Side-chain replacements in a minibinder against 5-hydroxymethyl-dUMP N-hydrolase

A helical tryptophan marked the site on the target, 5-hydroxymethyl-dUMP N-hydrolase, with arginine, glutamine and methionine beside it. The 76-residue starting binder met this surface through its second and third helices and some loop residues. All structures and outcomes here were computed, and none was tested experimentally.

Target sequence: MNIYFCGSIRGGRQDVVIYQTIVKKLQQYGNVLTEHVSYDSLSDKGEDKDGDKAIHDRDVQWLTMSDVIVAEVTQPSLGVGYELGRAVAMNKRILCLFRPFSGKVLSAMIRGASAKPLFQVQDYKEDEVENILEEYFETLTKN

Starting binder, the first parent: GEEEKVAEKVDEVADKAAEVAEEAAKSPDISSDTPIGRAMMEVNKEMNELARNNDDEIRERLMALERYMWRKALGQ

In silico complex, binder last:
Amino acid sequence: MNIYFCGSIRGGRQDVVIYQTIVKKLQQYGNVLTEHVSYDSLSDKGEDKDGDKAIHDRDVQWLTMSDVIVAEVTQPSLGVGYELGRAVAMNKRILCLFRPFSGKVLSAMIRGASAKPLFQVQDYKEDEVENILEEYFETLTKN
Amino acid sequence: GEEEKVAEKVDEVADKAAEVAEEAAKSPDISSDTPIGRAMMEVNKEMNELARNNDDEIRERLMALERYMWRKALGQ
Repeated sequence: MNIYFCGSIRGGRQDVVIYQTIVKKLQQYGNVLTEHVSYDSLSDKGEDKDGDKAIHDRDVQWLTMSDVIVAEVTQPSLGVGYELGRAVAMNKRILCLFRPFSGKVLSAMIRGASAKPLFQVQDYKEDEVENILEEYFETLTKN
Repeated sequence: GEEEKVAEKVDEVADKAAEVAEEAAKSPDISSDTPIGRAMMEVNKEMNELARNNDDEIRERLMALERYMWRKALGQ
């Protein structure tokens, strides 16, 4: 199973920790193409040299090849929003994870896109995320 | 030692990456349902496993290799 993880590359240190937790759990279910989004050492510097077109075209190809998209959507991100829009147009299975106690409000463009079975928005607390992912992937493998 | 074993694995993956990328660049379809698409994804998986389990220097080499492989496969 190929998994595309979306997260903000400009999020704070707390976001990186939760991204690492999510990616590590996802690796039990498949190959996480975008595993590097969780790396501390990558910050904003890691991909500048390849040019924007190459990065865009690679990531769109990865979306095309993915079986499921998992997005952490608490931190607002134009990149995550773009990736989700492309994934919806491709009829991909999408799980969005939002932390309601973050002090942030999830965009209506994301929350309003919820339409089971393909697009699910799940509010979560950090200590719940592993169980939520486990339950989600059990549902996928039953079908 | 173990550093030499890691260097050998990185070299082996680099050879595989160059091979599959060259073949993918000639193919009209590299979706995950094609043999070449699956081969690309398997090499990418090997790179991720090595990057995850090694220091930042090895990790940066593998990420650069990944970018090279996909750029070549996509004709860029």

1. Leu74Trp, in binder helix 3, sent computed binding sharply down. Leucine had rested against target Asp57 and Gln61, whereas the candidate could not be placed reliably. The indole may have been too bulky for this spot.

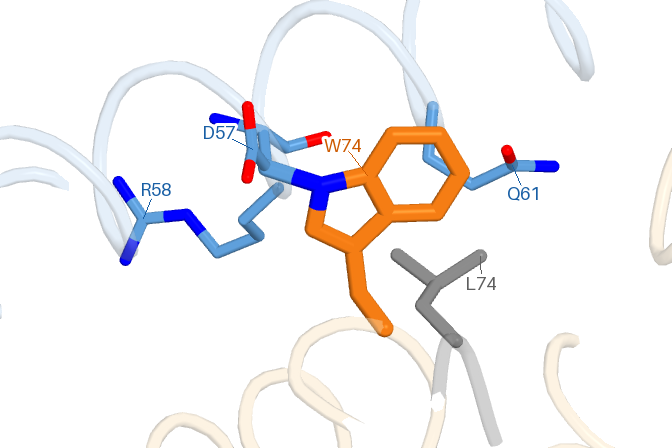
Leu74Trp near target Asp57, Arg58 and Gln61, with the old side chain gray, the new one orange and target residues blue. Dashes in these pictures mark polar contacts in a single prediction; the discussion ignores those that don't recur across predictions.

2. Trp70Met, in helix 3, was favored by the calculation and became the parent. Methionine kept the contacts with target Arg58, Gln61 and Trp62 but gave up Met65. Binder Asn44 gained hydrogen bonds to target Asn31 and the Leu33 backbone, while binder Met41 and Met63 lost touch with target Leu33 and Tyr39, respectively. A slimmer, flexible side chain probably let helix 2 settle differently.

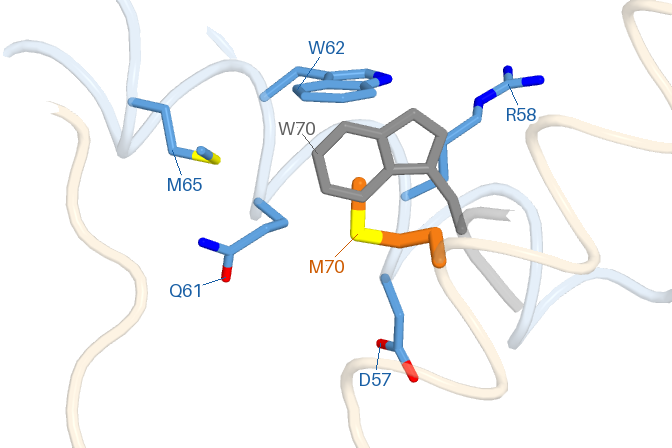
Trp70Met beside target Arg58, Gln61, Trp62 and Met65.

3. Leu74Trp, now on the Met70 parent, was strongly disfavored. Leucine's contacts with target Asp57 and Gln61 again gave way to an uncertain placement, so shrinking the residue a turn away had apparently not made room.

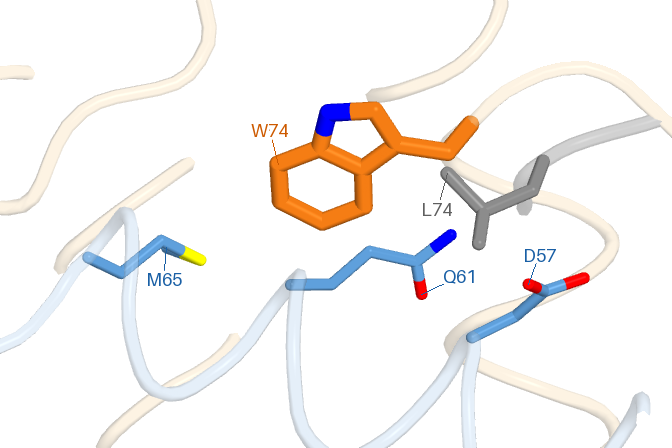
Leu74Trp with target Asp57, Gln61 and Met65.

4. With Glu66Arg, in helix 3, computed binding fell steeply. Glutamate had lain against target Trp62 and hydrogen-bonded to it, and the candidate had no dependable binding mode. An arginine side chain cannot accept a bond from the indole NH, and target Arg58 may also have repelled it.

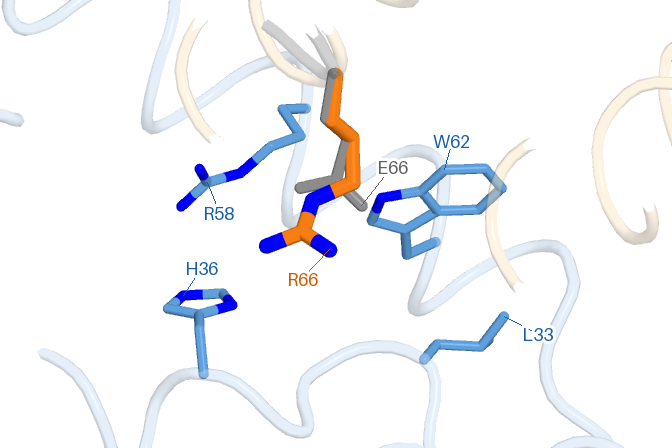
Glu66Arg overlaid on the parent's pose, near target Leu33, His36, Arg58 and Trp62.

5. The calculation heavily disfavored Arg52Val + Gln76Arg. In the parent, Arg52 of helix 2 formed a salt bridge with target Glu35, and the binder's terminal Gln76 hydrogen-bonded to target Asp57. No trustworthy complex emerged, and either replacement could have been responsible.

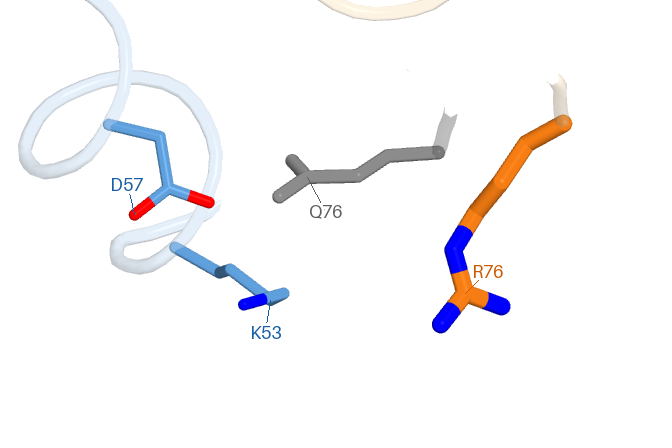
Gln76Arg superimposed on the parent's pose, beside target Lys53 and Asp57.

6. Asn44Leu, in helix 2, lowered computed binding greatly. Asparagine had bonded to target Asn31 and the Leu33 backbone while touching Trp62. Leucine is similar in size but lacks the amide, which plausibly explained why the candidate found no clear position.

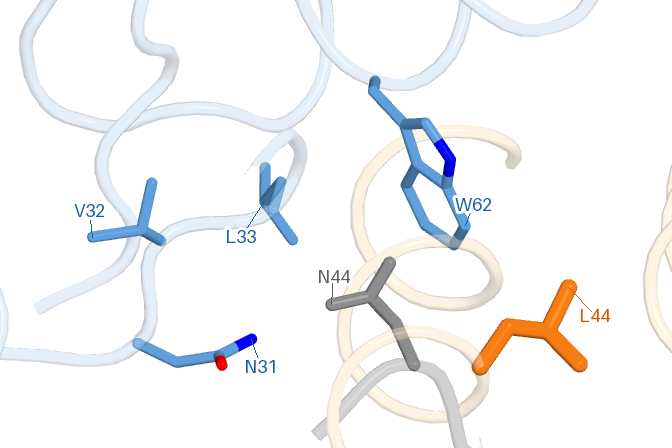
Asn44Leu laid onto the parent's pose, with target Asn31, Val32, Leu33 and Trp62.

7. Under Asp29Glu + Arg67Gln, computed binding went up, and both replacements were carried forward. Binder loop position 29 made no lasting target contact in either form. Arg67, in helix 3, had formed salt bridges with target Glu47 and Asp50 but sat close to the like charge of Arg58. Glutamine still touched Asp50 and hydrogen-bonded to Arg58, and the backbone of binder Ile30 gained a bond to target Gln61. Relief of repulsion was a plausible cause, although neither replacement was tested alone.

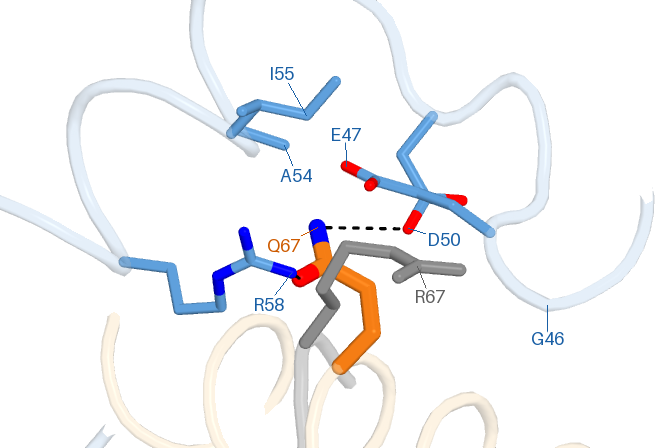
Arg67Gln among target Glu47, Asp50, Ala54 and Arg58.

8. Leu74Trp, made on this new parent, was disfavored. The indole kept target Gln61 but exchanged Asp57 for Met65. Binder Glu66 gained a salt bridge with target Arg58, while binder Ile30 lost its backbone bond to target Gln61. The penalty was milder than before, yet leucine still seemed the better fit.

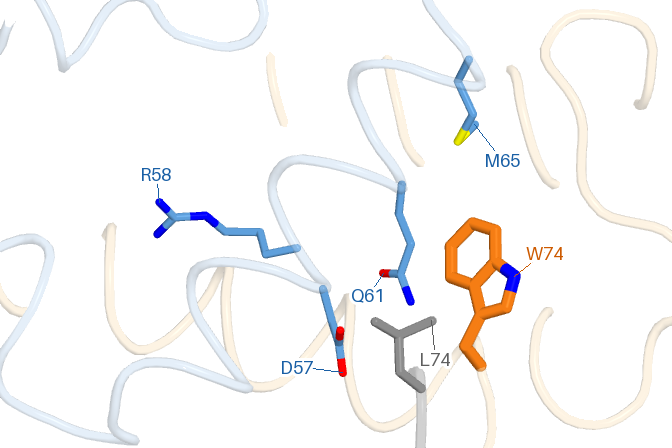
Leu74Trp alongside target Asp57, Arg58, Gln61 and Met65.

9. Met40Ala + Met70Glu brought a large drop in computed binding. Met40, in helix 2, had only grazed target Trp62, whereas binder Met70 had nestled among target Arg58, Gln61 and Trp62. The candidate's placement was unresolved. Burying a carboxylate may have been costly, but the alanine's share could not be separated.

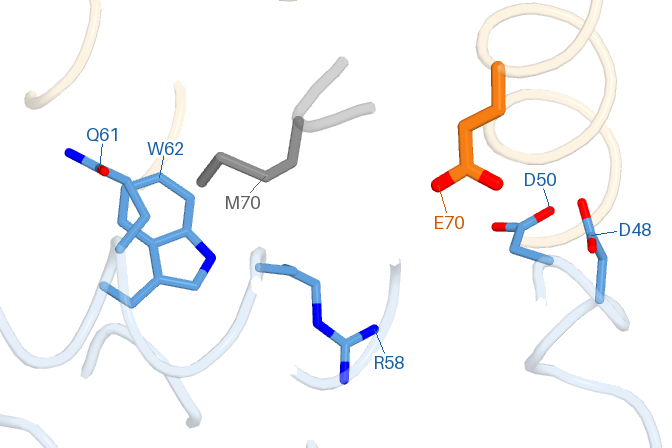
Met70Glu overlaid on the parent's pose, near target Arg58, Gln61 and Trp62.

10. Lys45Arg + Leu74Glu was strongly disfavored by the calculation. Lys45, in helix 2, had leaned on target Asn31, and binder Leu74 on target Asp57 and Gln61. No reliable arrangement remained. Glutamate beside Asp57 could have caused repulsion, though the arginine might also have contributed.

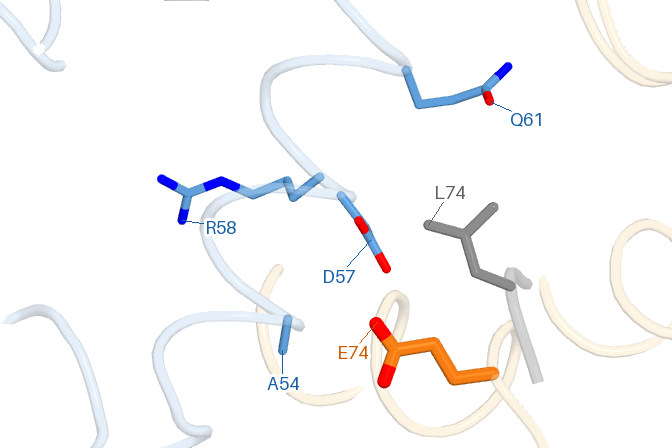
Leu74Glu set onto the parent's pose, with target Ala54, Asp57, Arg58 and Gln61.

11. Met70Trp, a return to the starting residue, took computed binding far down. Tryptophan regained target Met65, and binder Met41 regained target Leu33, but binder Asn44 lost its bonds to target Asn31 and the Leu33 backbone. This mirrored candidate 2 and suggested that those bonds mattered more than the extra packing.

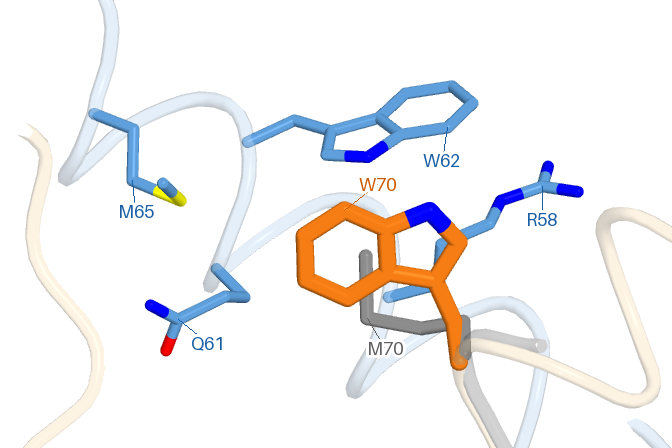
Met70Trp against target Arg58, Gln61, Trp62 and Met65.

12. Ser31Thr, in a binder loop, left computed binding about level and was not kept. Both side chains merely brushed target Met65. Binder Gln67 and Arg71 lost their contacts with target Asp50 at no evident cost.

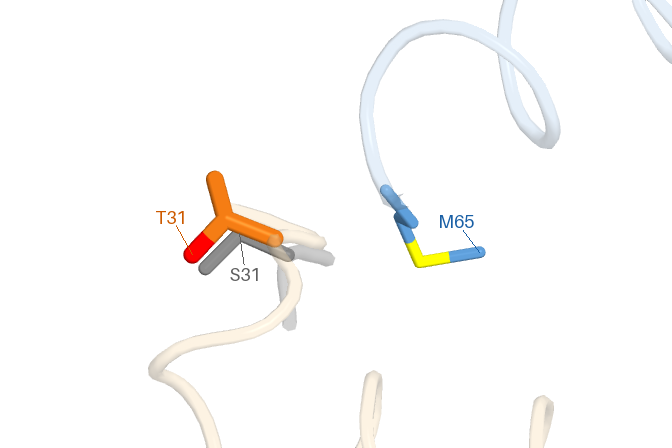
Ser31Thr next to target Met65.

13. Arg71Asp, in helix 3, was strongly favored and gave the next parent. Arginine had formed a salt bridge with target Asp50 and touched Ala54. Aspartate did neither and placed a negative charge near Asp50, so the contacts did not explain the gain.

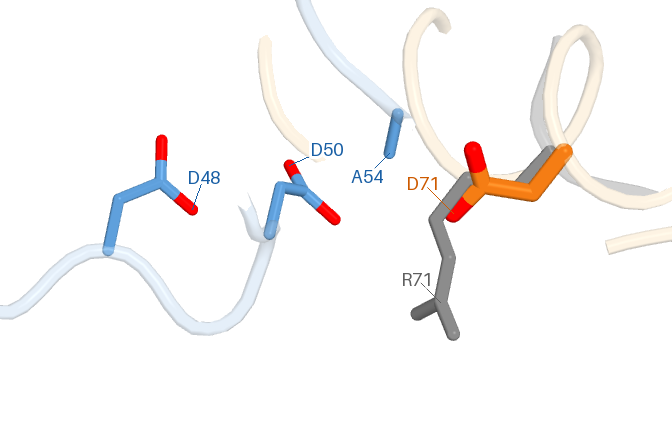
Arg71Asp near target Asp48, Asp50 and Ala54.

14. After Lys45Ile, computed binding went down sharply. Isoleucine still touched target Asn31, but binder Ser32, Met40 and Arg52 lost their packing against target Met65, Trp62 and Glu35, respectively, while binder Ile30 picked up Met65. The β-branched side chain may have shifted how helix 2 sat.

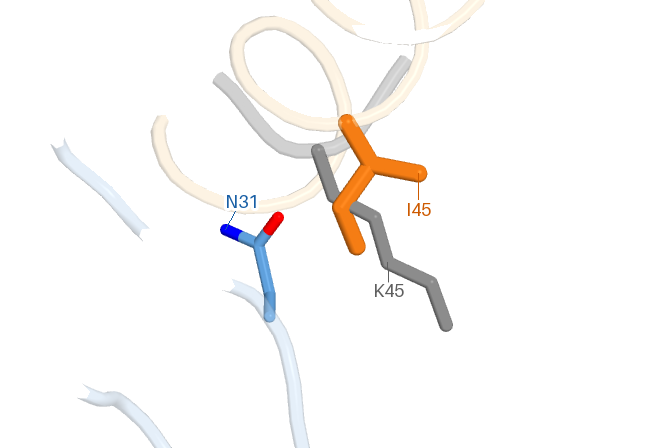
Lys45Ile beside target Asn31.

15. The calculation disfavored Asn48His, in helix 2. Histidine kept the bond to the target's Val32 backbone and the contact with Glu35, and it added Leu33, but the bond to Asn31 disappeared. Binder Met40 also left target Trp62. The ring apparently bridged this target loop less well than the amide.

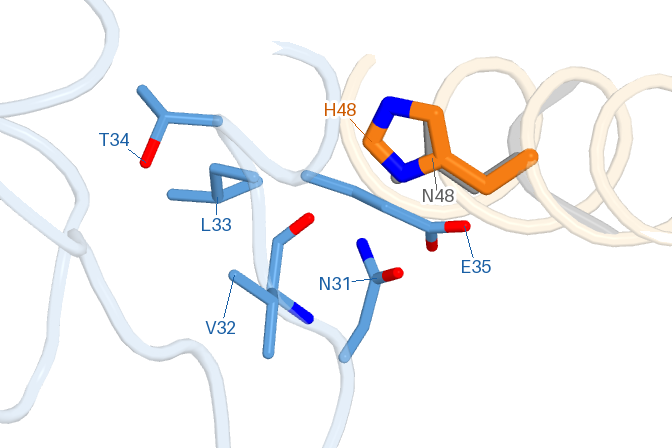
Asn48His with target Asn31, Val32, Leu33 and Glu35.

16. Asn44Ser + Asp56Gln cut computed binding severely. Serine retained target Trp62 but lost the bonds to Asn31 and the Leu33 backbone. In helix 3, Asp56 had hydrogen-bonded to target Ser41, and glutamine bonded to that residue's backbone instead. Serine's shorter reach was a likely cause, consistent with candidate 6, but the replacements were not separated.

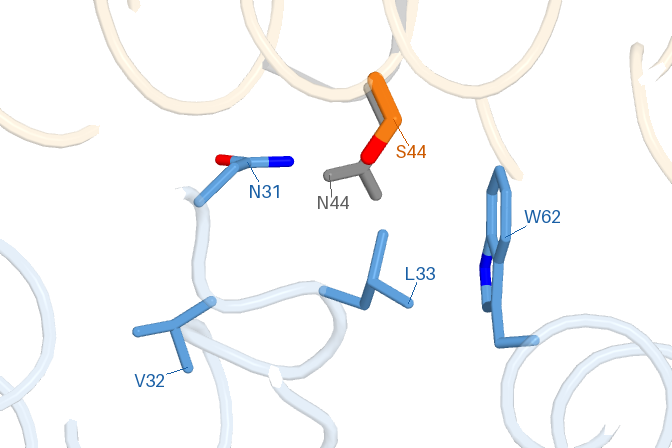
Asn44Ser near target Asn31, Val32, Leu33 and Trp62.

The best design was candidate 13, carrying Asp29Glu + Arg67Gln + Trp70Met + Arg71Asp. It was strongly favored over the start, and its interface was predicted with confidence.

Final binder: GEEEKVAEKVDEVADKAAEVAEEAAKSPEISSDTPIGRAMMEVNKEMNELARNNDDEIRERLMALEQYMMDKALGQ

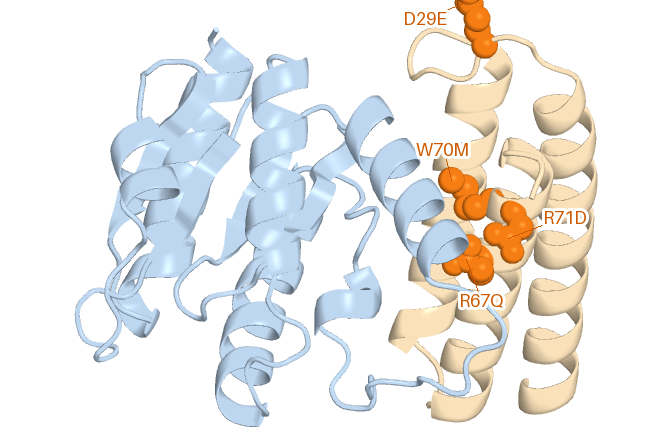
The final complex, with the target pale blue, the binder pale orange and the side chains that differed from the start as orange spheres.

Against the target helix bearing Trp62, the predictions favored medium-sized nonpolar side chains: methionine at binder position 70, meeting target Arg58, Gln61 and Trp62, and leucine at 74, meeting target Asp57 and Gln61. Hydrogen-bond acceptors accompanied them, with binder Glu66 facing target Trp62 and binder Gln67, tested only in a pair, facing target Arg58. Aspartate was preferred to arginine at binder position 71 for no visible reason.

Along the target loop from Asn31 to Leu33, the predictions favored asparagines at binder positions 44 and 48, whose amides reached Asn31 and the loop backbone, with lysine at 45. Binder Arg52 remained paired with target Glu35. The binder replacements to avoid, by these calculations, were tryptophan at 70 or 74, arginine at 66, leucine at 44, isoleucine at 45 and histidine at 48. Glutamate at 70 or 74 and serine at 44 were also suspect, though each appeared only alongside another replacement.